# Substitutions in a minibinder against a Priestia PAS domain

The surface covered by this binder belongs to a PAS domain-containing protein from Priestia. It runs from a short N-terminal helix rich in methionine and aromatic residues, across a β-sheet of mixed polar and nonpolar character, to a C-terminal tail. The binder has 93 residues and three helices.

Target sequence: MKDYMLEFFPYSYFKINSKGSILVNSKRAHALFNIPLDLLTIIHIDDQPRALELLTSFAHNEPLTTSLRLRMVNGSFIDFTCTINWEQSIGHLVCIEKTPLVS

Starting binder: DEEEEKEELKEEEIIIRTLIFALEKSLKALEKKDDEDEESSKEIKKKIKLIAKKEKRFEKLLKVLESILEGDEEGEEEWEKKMEKFKKVMKLI

Co-folded model of the target and the binder:
Amino acid sequence: MKDYMLEFFPYSYFKINSKGSILVNSKRAHALFNIPLDLLTIIHIDDQPRALELLTSFAHNEPLTTSLRLRMVNGSFIDFTCTINWEQSIGHLVCIEKTPLVS
Amino acid sequence: DEEEEKEELKEEEIIIRTLIFALEKSLKALEKKDDEDEESSKEIKKKIKLIAKKEKRFEKLLKVLESILEGDEEGEEEWEKKMEKFKKVMKLI
Repeated sequence: MKDYMLEFFPYSYFKINSKGSILVNSKRAHALFNIPLDLLTIIHIDDQPRALELLTSFAHNEPLTTSLRLRMVNGSFIDFTCTINWEQSIGHLVCIEKTPLVS
Repeated sequence: DEEEEKEELKEEEIIIRTLIFALEKSLKALEKKDDEDEESSKEIKKKIKLIAKKEKRFEKLLKVLESILEGDEEGEEEWEKKMEKFKKVMKLI
């Protein structure tokens, strides 16, 4: 993968293996998160089952999208639309911040 | 070597297709929120403007990405031109 893809990717990108280990991340992901070895580390405890469904979806031919709360560098949780596209045992994960509703 | 370059181009294409899918899902979610707003107030109007701005941004990015994928990608040279365009647009967004 060319370094400029990771540097200029407009959102958080993670290349992960089937166990959820982060192999590569975009510069934007590094700016938003304390990048862990294991993706599940930054996922809200209540969203862990949904995150596991996303990680175990590697048999699918199409991308899977779900909402996950991710822990930011400042410790707060923000809701992201997370899309994963598996190529065999390698997952390409894109996370886009959701627009909060008026509460 | 040539085989490694082919695999890198395929991976970059998959990443771009994944971004396109992610943007489409996010755009559909924003369109749904627009339909749910019934009463106009200052807070709701601010939210509507934020959603519209984000929709425009997503649509512009989708257009660029689809343009990159439609082009011939037979060589690394052509792909690099597309990635330079991608890079310039991403700096502006």

All structures and outcomes here are computed predictions, and real binding may differ. Each mutant is compared with the reference, the best design so far, which is initially the starting binder. Residues belong to the binder unless assigned to the target.

## Glu12 to Phe and Met90 to Leu

Claim: this mutant and the reference bind about equally. True or false?

Prediction: False; the mutant is expected to bind far better and becomes the reference. In the first helix, Glu12 hydrogen-bonds to the backbone of target Lys2, whereas Phe12 lies against target Met5 and Phe9. In the third, Leu90 keeps methionine's contact with target Phe8 and trades target Pro10 for Tyr4. The binder also shifts position. Better coverage of this nonpolar patch is a plausible cause, though neither substitution can be credited alone.

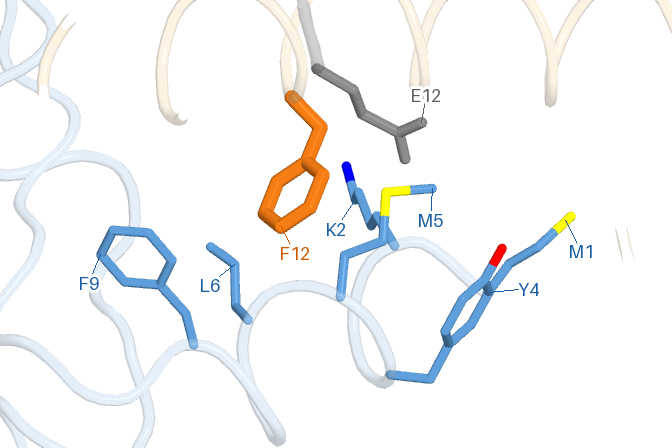
Glu12 to Phe near target Lys2, Met5 and Phe9, with the old side chain gray, the new one orange and target residues blue. Throughout, dashed lines are the polar contacts of just the one model drawn; the text follows the consensus of the predictions, so the two can differ.

## Leu90 to Ala and Ile93 to Phe

What is the binding outcome of these substitutions?

Prediction: A reduction in modelled binding, so the reference stays. Ala90 loses target Tyr4 and only grazes target Phe8. At the binder's end, Ile93 rests on target Pro10, which Phe93 merely brushes. The larger ring apparently cannot replace the lost packing.

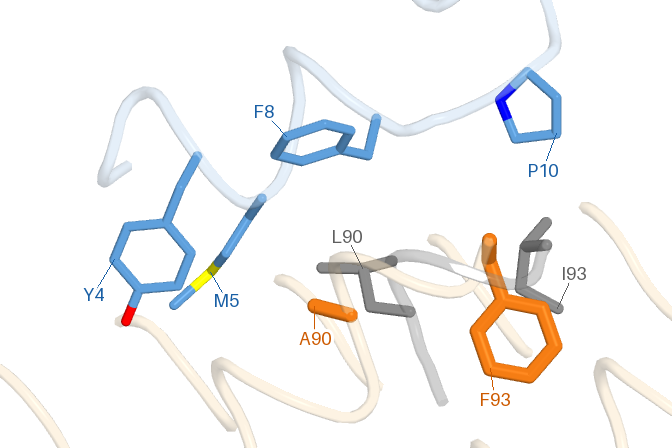
Leu90 to Ala and Ile93 to Phe, with target Tyr4, Phe8 and Pro10.

## Ser26 to Gln

Does this substitution compromise binding?

Prediction: It does not; predicted binding strengthens, and Gln26 is carried forward. Ser26, in the first helix, scarcely reaches target Thr81. Glutamine hydrogen-bonds to that threonine and to the backbone of target Glu97, while lying against target Ile96. A longer polar side chain probably spans a gap that serine leaves open.

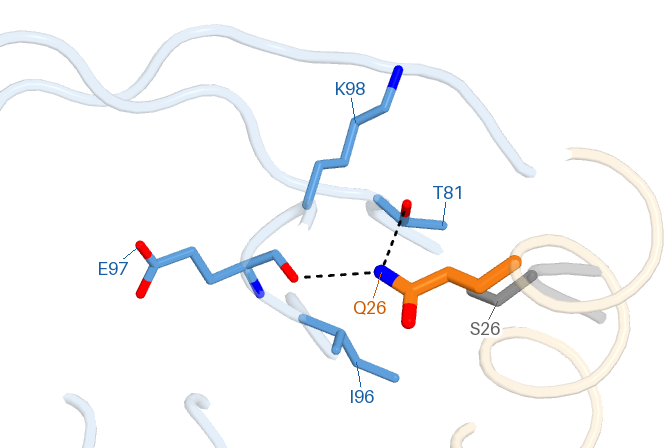
Ser26 to Gln, with target Thr81, Ile96 and Glu97.

## Lys25 to Ser and Lys33 to Glu

What is the expected binding outcome of this pair?

Prediction: Probably unchanged binding, and the reference stays. Ser25 retains lysine's contact with target Thr65, while Glu33 largely gives up the contact with target Leu101. Neither positive charge seems essential.

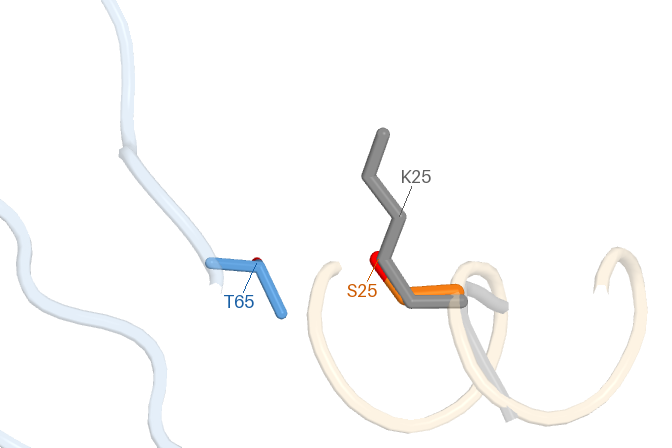
Lys25 to Ser beside target Thr65.

## Phe58 to Leu and Ile93 to Gln

Do these substitutions reduce binding to the target?

Prediction: No, computed binding holds, though neither is kept. In the second helix, Leu58 retains target Tyr11 but loses target Pro10, which Gln93 still meets as isoleucine does. This edge appears to tolerate smaller or more polar side chains.

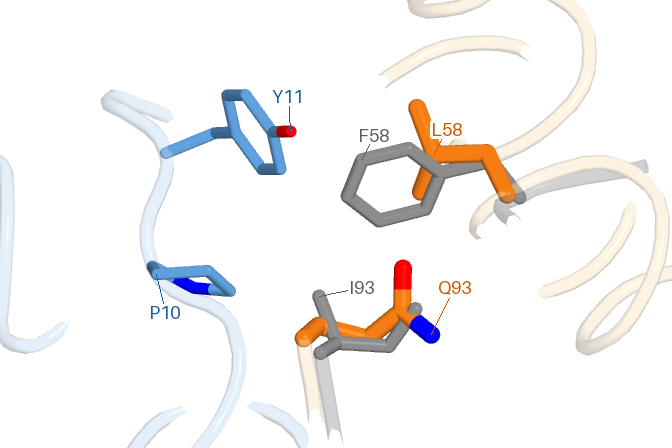
Phe58 to Leu and Ile93 to Gln, with target Pro10 and Tyr11.

## Glu8 to Lys and Ile15 to Ala

Is binding enhanced in this mutant?

Prediction: No, it is predicted to diminish, and the reference stays. Lys8 gives up target Met1 and forms a salt bridge with target Asp3. Ala15 still meets target Phe9 and Tyr13, but neighboring Glu11 and Phe12 lose target Met1. Alanine may fill this aromatic site less well than isoleucine, although the charge reversal could also contribute.

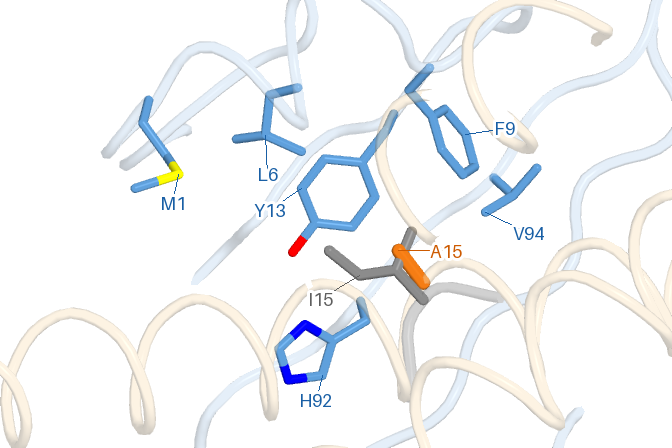
Ile15 to Ala, with target Phe9, Tyr13 and His92.

## Glu11 to Met and Thr18 to Leu

Claim: this pair leaves binding about level with the reference. True or false?

Prediction: False; modelled binding is far worse, and the pair is dropped. Met11 cannot make glutamate's salt bridge with target Lys15. Leu18 reaches additional target residues, including Pro63 and Ile84, but lacks threonine's hydrogen bond to target Asn85. Nonpolar contact seems a poor exchange for these polar interactions on the sheet.

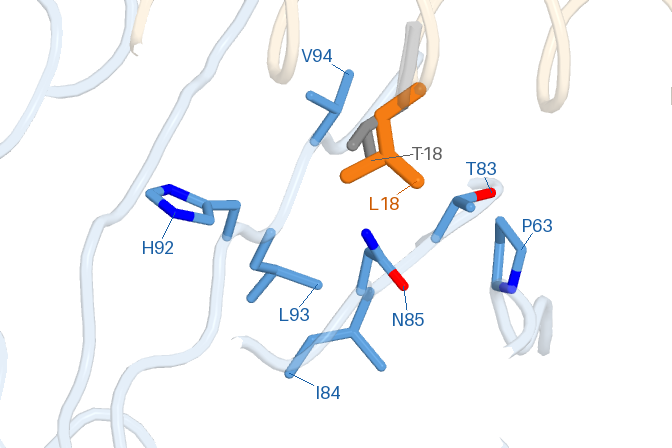
Thr18 to Leu, with target Pro63, Ile84, Asn85 and Val94.

## Phe12 to Leu and Thr18 to Asn

What happens to binding with these substitutions?

Prediction: A large computed reduction, so the reference stays. Leu12 loses the ring's contact with target Phe9. Asn18 hydrogen-bonds to the backbone of target His92 in place of target Asn85, and Glu11 comes close to the like-charged target Glu87. Changes at both the helix and the sheet could contribute.

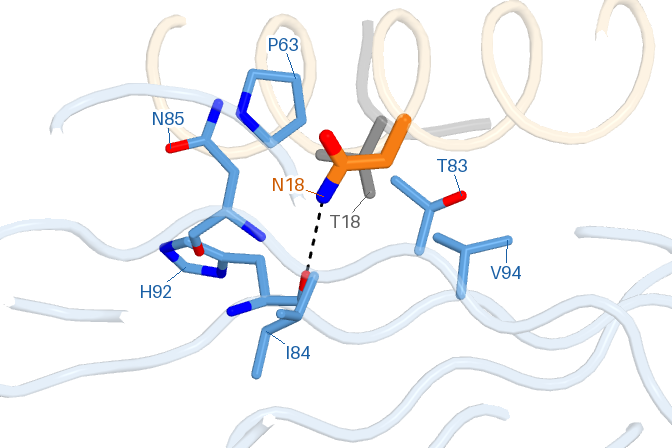
Thr18 to Asn, with target Thr83, Asn85 and His92.

## Glu8 to Ala and Phe21 to Arg

Is binding compromised by this pair?

Prediction: No, binding is expected to remain intact, with no gain to carry forward. Ala8 keeps target Met1 and Lys2 and adds target Met5. Arg21 covers target Pro63 and Thr83 as phenylalanine does, so its long side chain may stand in for the ring.

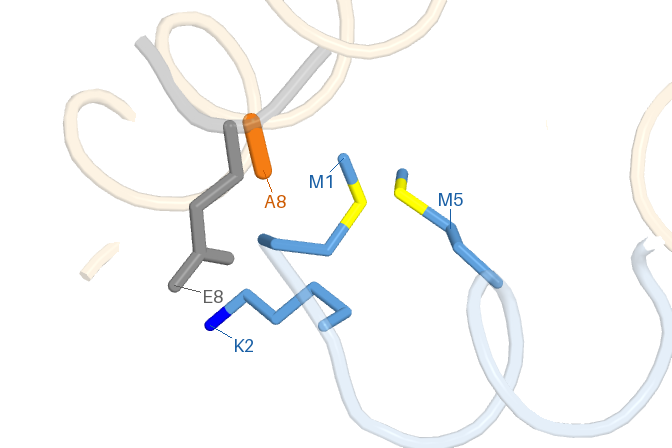
Glu8 to Ala, with target Met1, Lys2 and Met5.

## Glu8 to Ala

What outcome is expected from this substitution alone?

Prediction: Probably unchanged binding, and the reference stays. Alanine again adds target Met5 to glutamate's contacts, while Phe86 loses that methionine. The acidic group at position 8 appears dispensable.

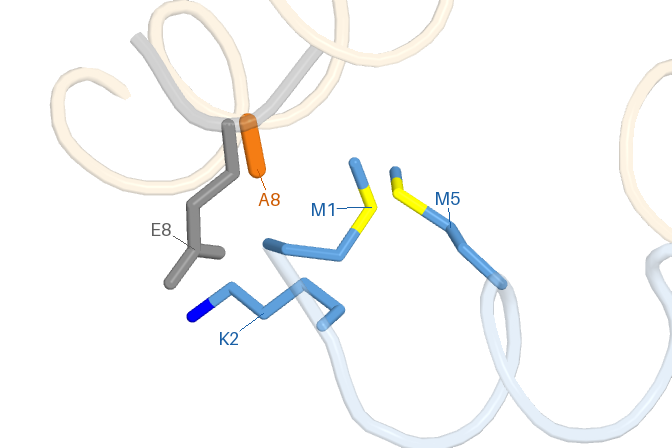
Glu8 to Ala beside target Met1, Lys2 and Met5.

## Lys47 to Ala and Leu92 to Ala

Does this pair reduce binding?

Prediction: No, modelled binding holds level, and the reference is retained. Lys47, in the second helix, lies along target Thr99 and Leu101 and hydrogen-bonds to the backbone of target Pro100. Alanine surrenders nearly all of this, suggesting that these tail contacts add little. Position 92 has no consistent target contact with either side chain.

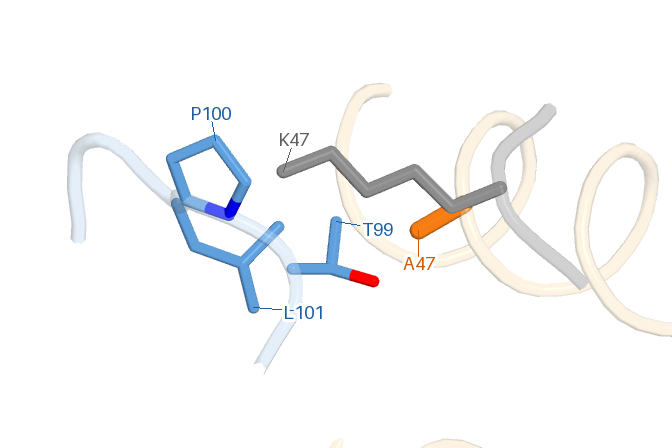
Lys47 to Ala, with target Thr99, Pro100 and Leu101.

## Phe12 to Lys and Gln26 to Trp

Do these substitutions enhance binding?

Prediction: No, predicted binding is greatly diminished, and both are dropped. Lys12 keeps target Met5 but loses target Met1 and Phe9. Trp26 retains target Ile96 and the backbone bond to target Glu97 but loses target Thr81, and the binder shifts. Charge in the nonpolar patch, bulk against the sheet, or both may be responsible.

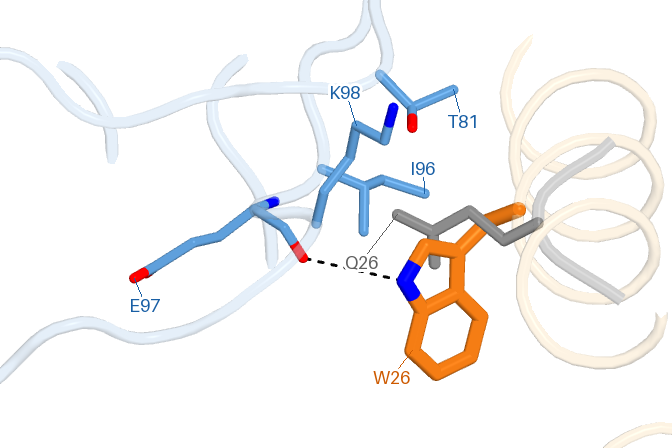
Gln26 to Trp, with target Thr81, Ile96 and Glu97.

## Glu43 to Gln

Claim: this mutant binds about as well as the reference. True or false?

Prediction: True, the two are computed to bind about equally, and the reference stays. Glu43, in the second helix, skims target Leu101. Gln43 meets target Val102 instead, while Ile44 loses target Leu101. Rearranging contacts along the tail seems to matter little.

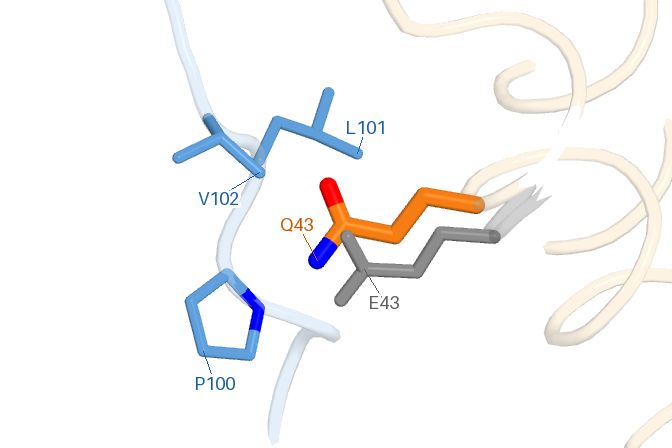
Glu43 to Gln, with target Pro100, Leu101 and Val102.

## Glu8 to Ser and Lys87 to Asn

What is the binding outcome of this mutant?

Prediction: No meaningful shift is expected, so neither substitution is kept. Ser8 retains target Met1 and exchanges target Lys2 for Met5. In the third helix, Asn87 only just reaches target Tyr4, where lysine rests. Both long, charged side chains appear replaceable.

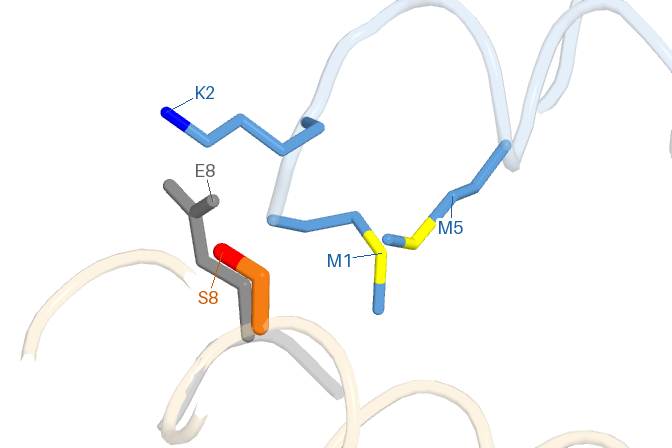
Glu8 to Ser, with target Met1, Lys2 and Met5.

## Phe21 to Arg and Lys47 to Ala

Does this combination compromise binding?

Prediction: No, modelled binding is intact but no better, and the reference stays. Arg21 preserves the contacts with target Pro63 and Thr83, while Ala47 has no lasting hold on the target. This again suggests that lysine's bond to the tail is optional.

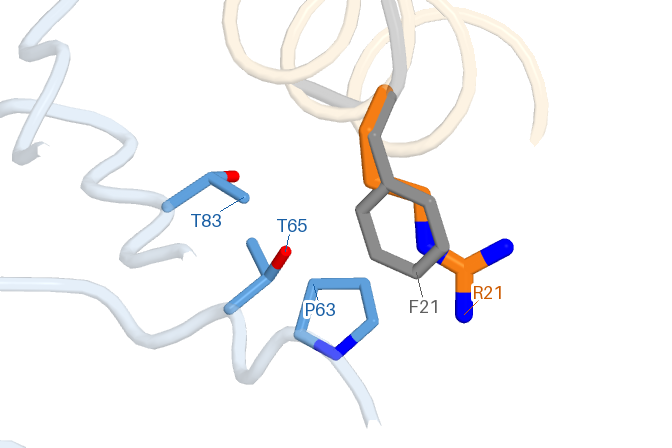
Phe21 to Arg, with target Pro63, Thr65 and Thr83.

## Phe21 to Thr and Gln26 to Arg

What is the expected effect of this pair?

Prediction: Probably unchanged binding, leaving the reference in place. Thr21 still meets target Pro63 and Thr83. Arg26 loses glutamine's hydrogen bonds to target Thr81 and Glu97 and leans against target Lys98. The contacts do not readily explain why this costs nothing; reach and polarity may matter more than those particular bonds.

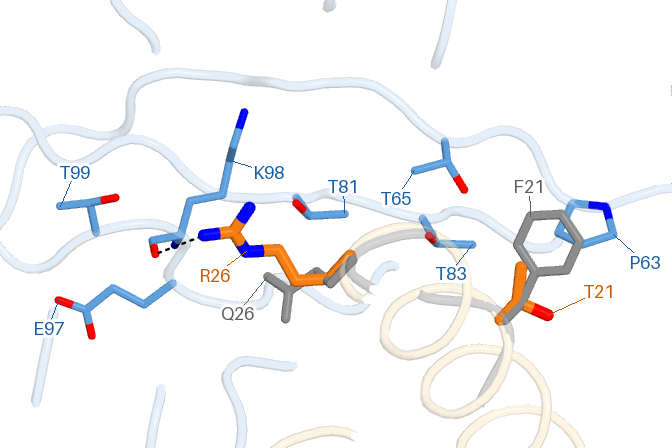
Gln26 to Arg and Phe21 to Thr, with target Pro63, Thr81, Thr83 and Lys98.

## Phe12 to Leu

Does this substitution alone reduce binding?

Prediction: Yes, it reduces predicted binding, so Phe12 stays. Leucine keeps target Met1 and Met5 and adds target Lys2, but both it and Ile16 lose target Phe9. The aromatic ring probably supplies reach and shape that leucine lacks. The larger loss when Thr18 to Asn accompanies this substitution suggests that Asn18 carries its own cost.

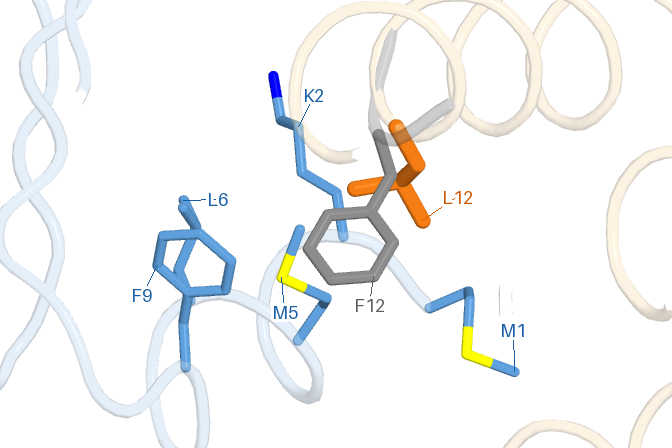
Phe12 to Leu, with target Met1, Met5 and Phe9.

## Ile14 to Leu and Thr18 to Tyr

Is binding to the target enhanced by this pair?

Prediction: No, computed binding falls sharply, and the reference stays. Ile14 sits against target Asn85 and His92, whereas Leu14 only brushes target Glu87. Tyr18 still hydrogen-bonds to target Asn85 but loses threonine's contacts with target Thr83 and Val94. The bond seems insufficient without a close fit, although the two substitutions cannot be separated.

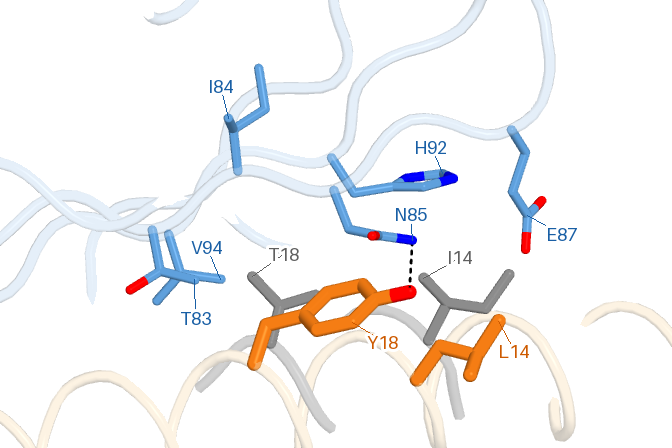
Thr18 to Tyr and Ile14 to Leu, with target Thr83, Asn85, Glu87 and His92.

## The resulting design

The best design carries Glu12 to Phe, Ser26 to Gln and Met90 to Leu. It is predicted to bind far better than the starting binder, with a confidently modelled interface.

Final binder: DEEEEKEELKEFEIIIRTLIFALEKQLKALEKKDDEDEESSKEIKKKIKLIAKKEKRFEKLLKVLESILEGDEEGEEEWEKKMEKFKKVLKLI

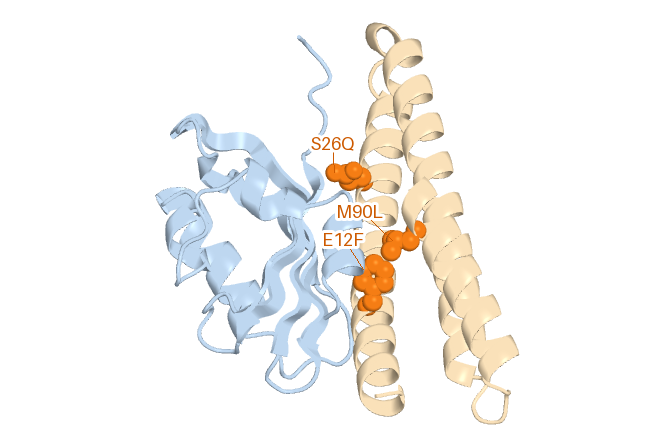
The whole final complex, with the target pale blue, the binder pale orange and side chains that differ from the start as orange spheres.

## What this target wants from a binder

The predictions favor nonpolar coverage of the target's N-terminal patch. The clearest preference is for phenylalanine at position 12, reaching target Met1, Met5 and Phe9. Ile15 and Leu90 also appear useful there, though their evidence comes from paired substitutions.

Across the sheet, the predictions favor a compact threonine at 18 bonded to target Asn85, with Ile14 alongside and Glu11 paired with target Lys15, again judged from pairs. Position 26 benefits from a long polar side chain: glutamine improves on serine, and arginine is tolerated alongside Thr21.

The predictions argue against leucine or lysine at 12, and disfavor the mutants with alanine at 15 or 90 or with leucine, asparagine or tyrosine at 18. Small side chains are accepted at 8, and the substitutions tried at 21, 25, 33, 43, 47, 58, 87 and 92 leave expected binding about the same.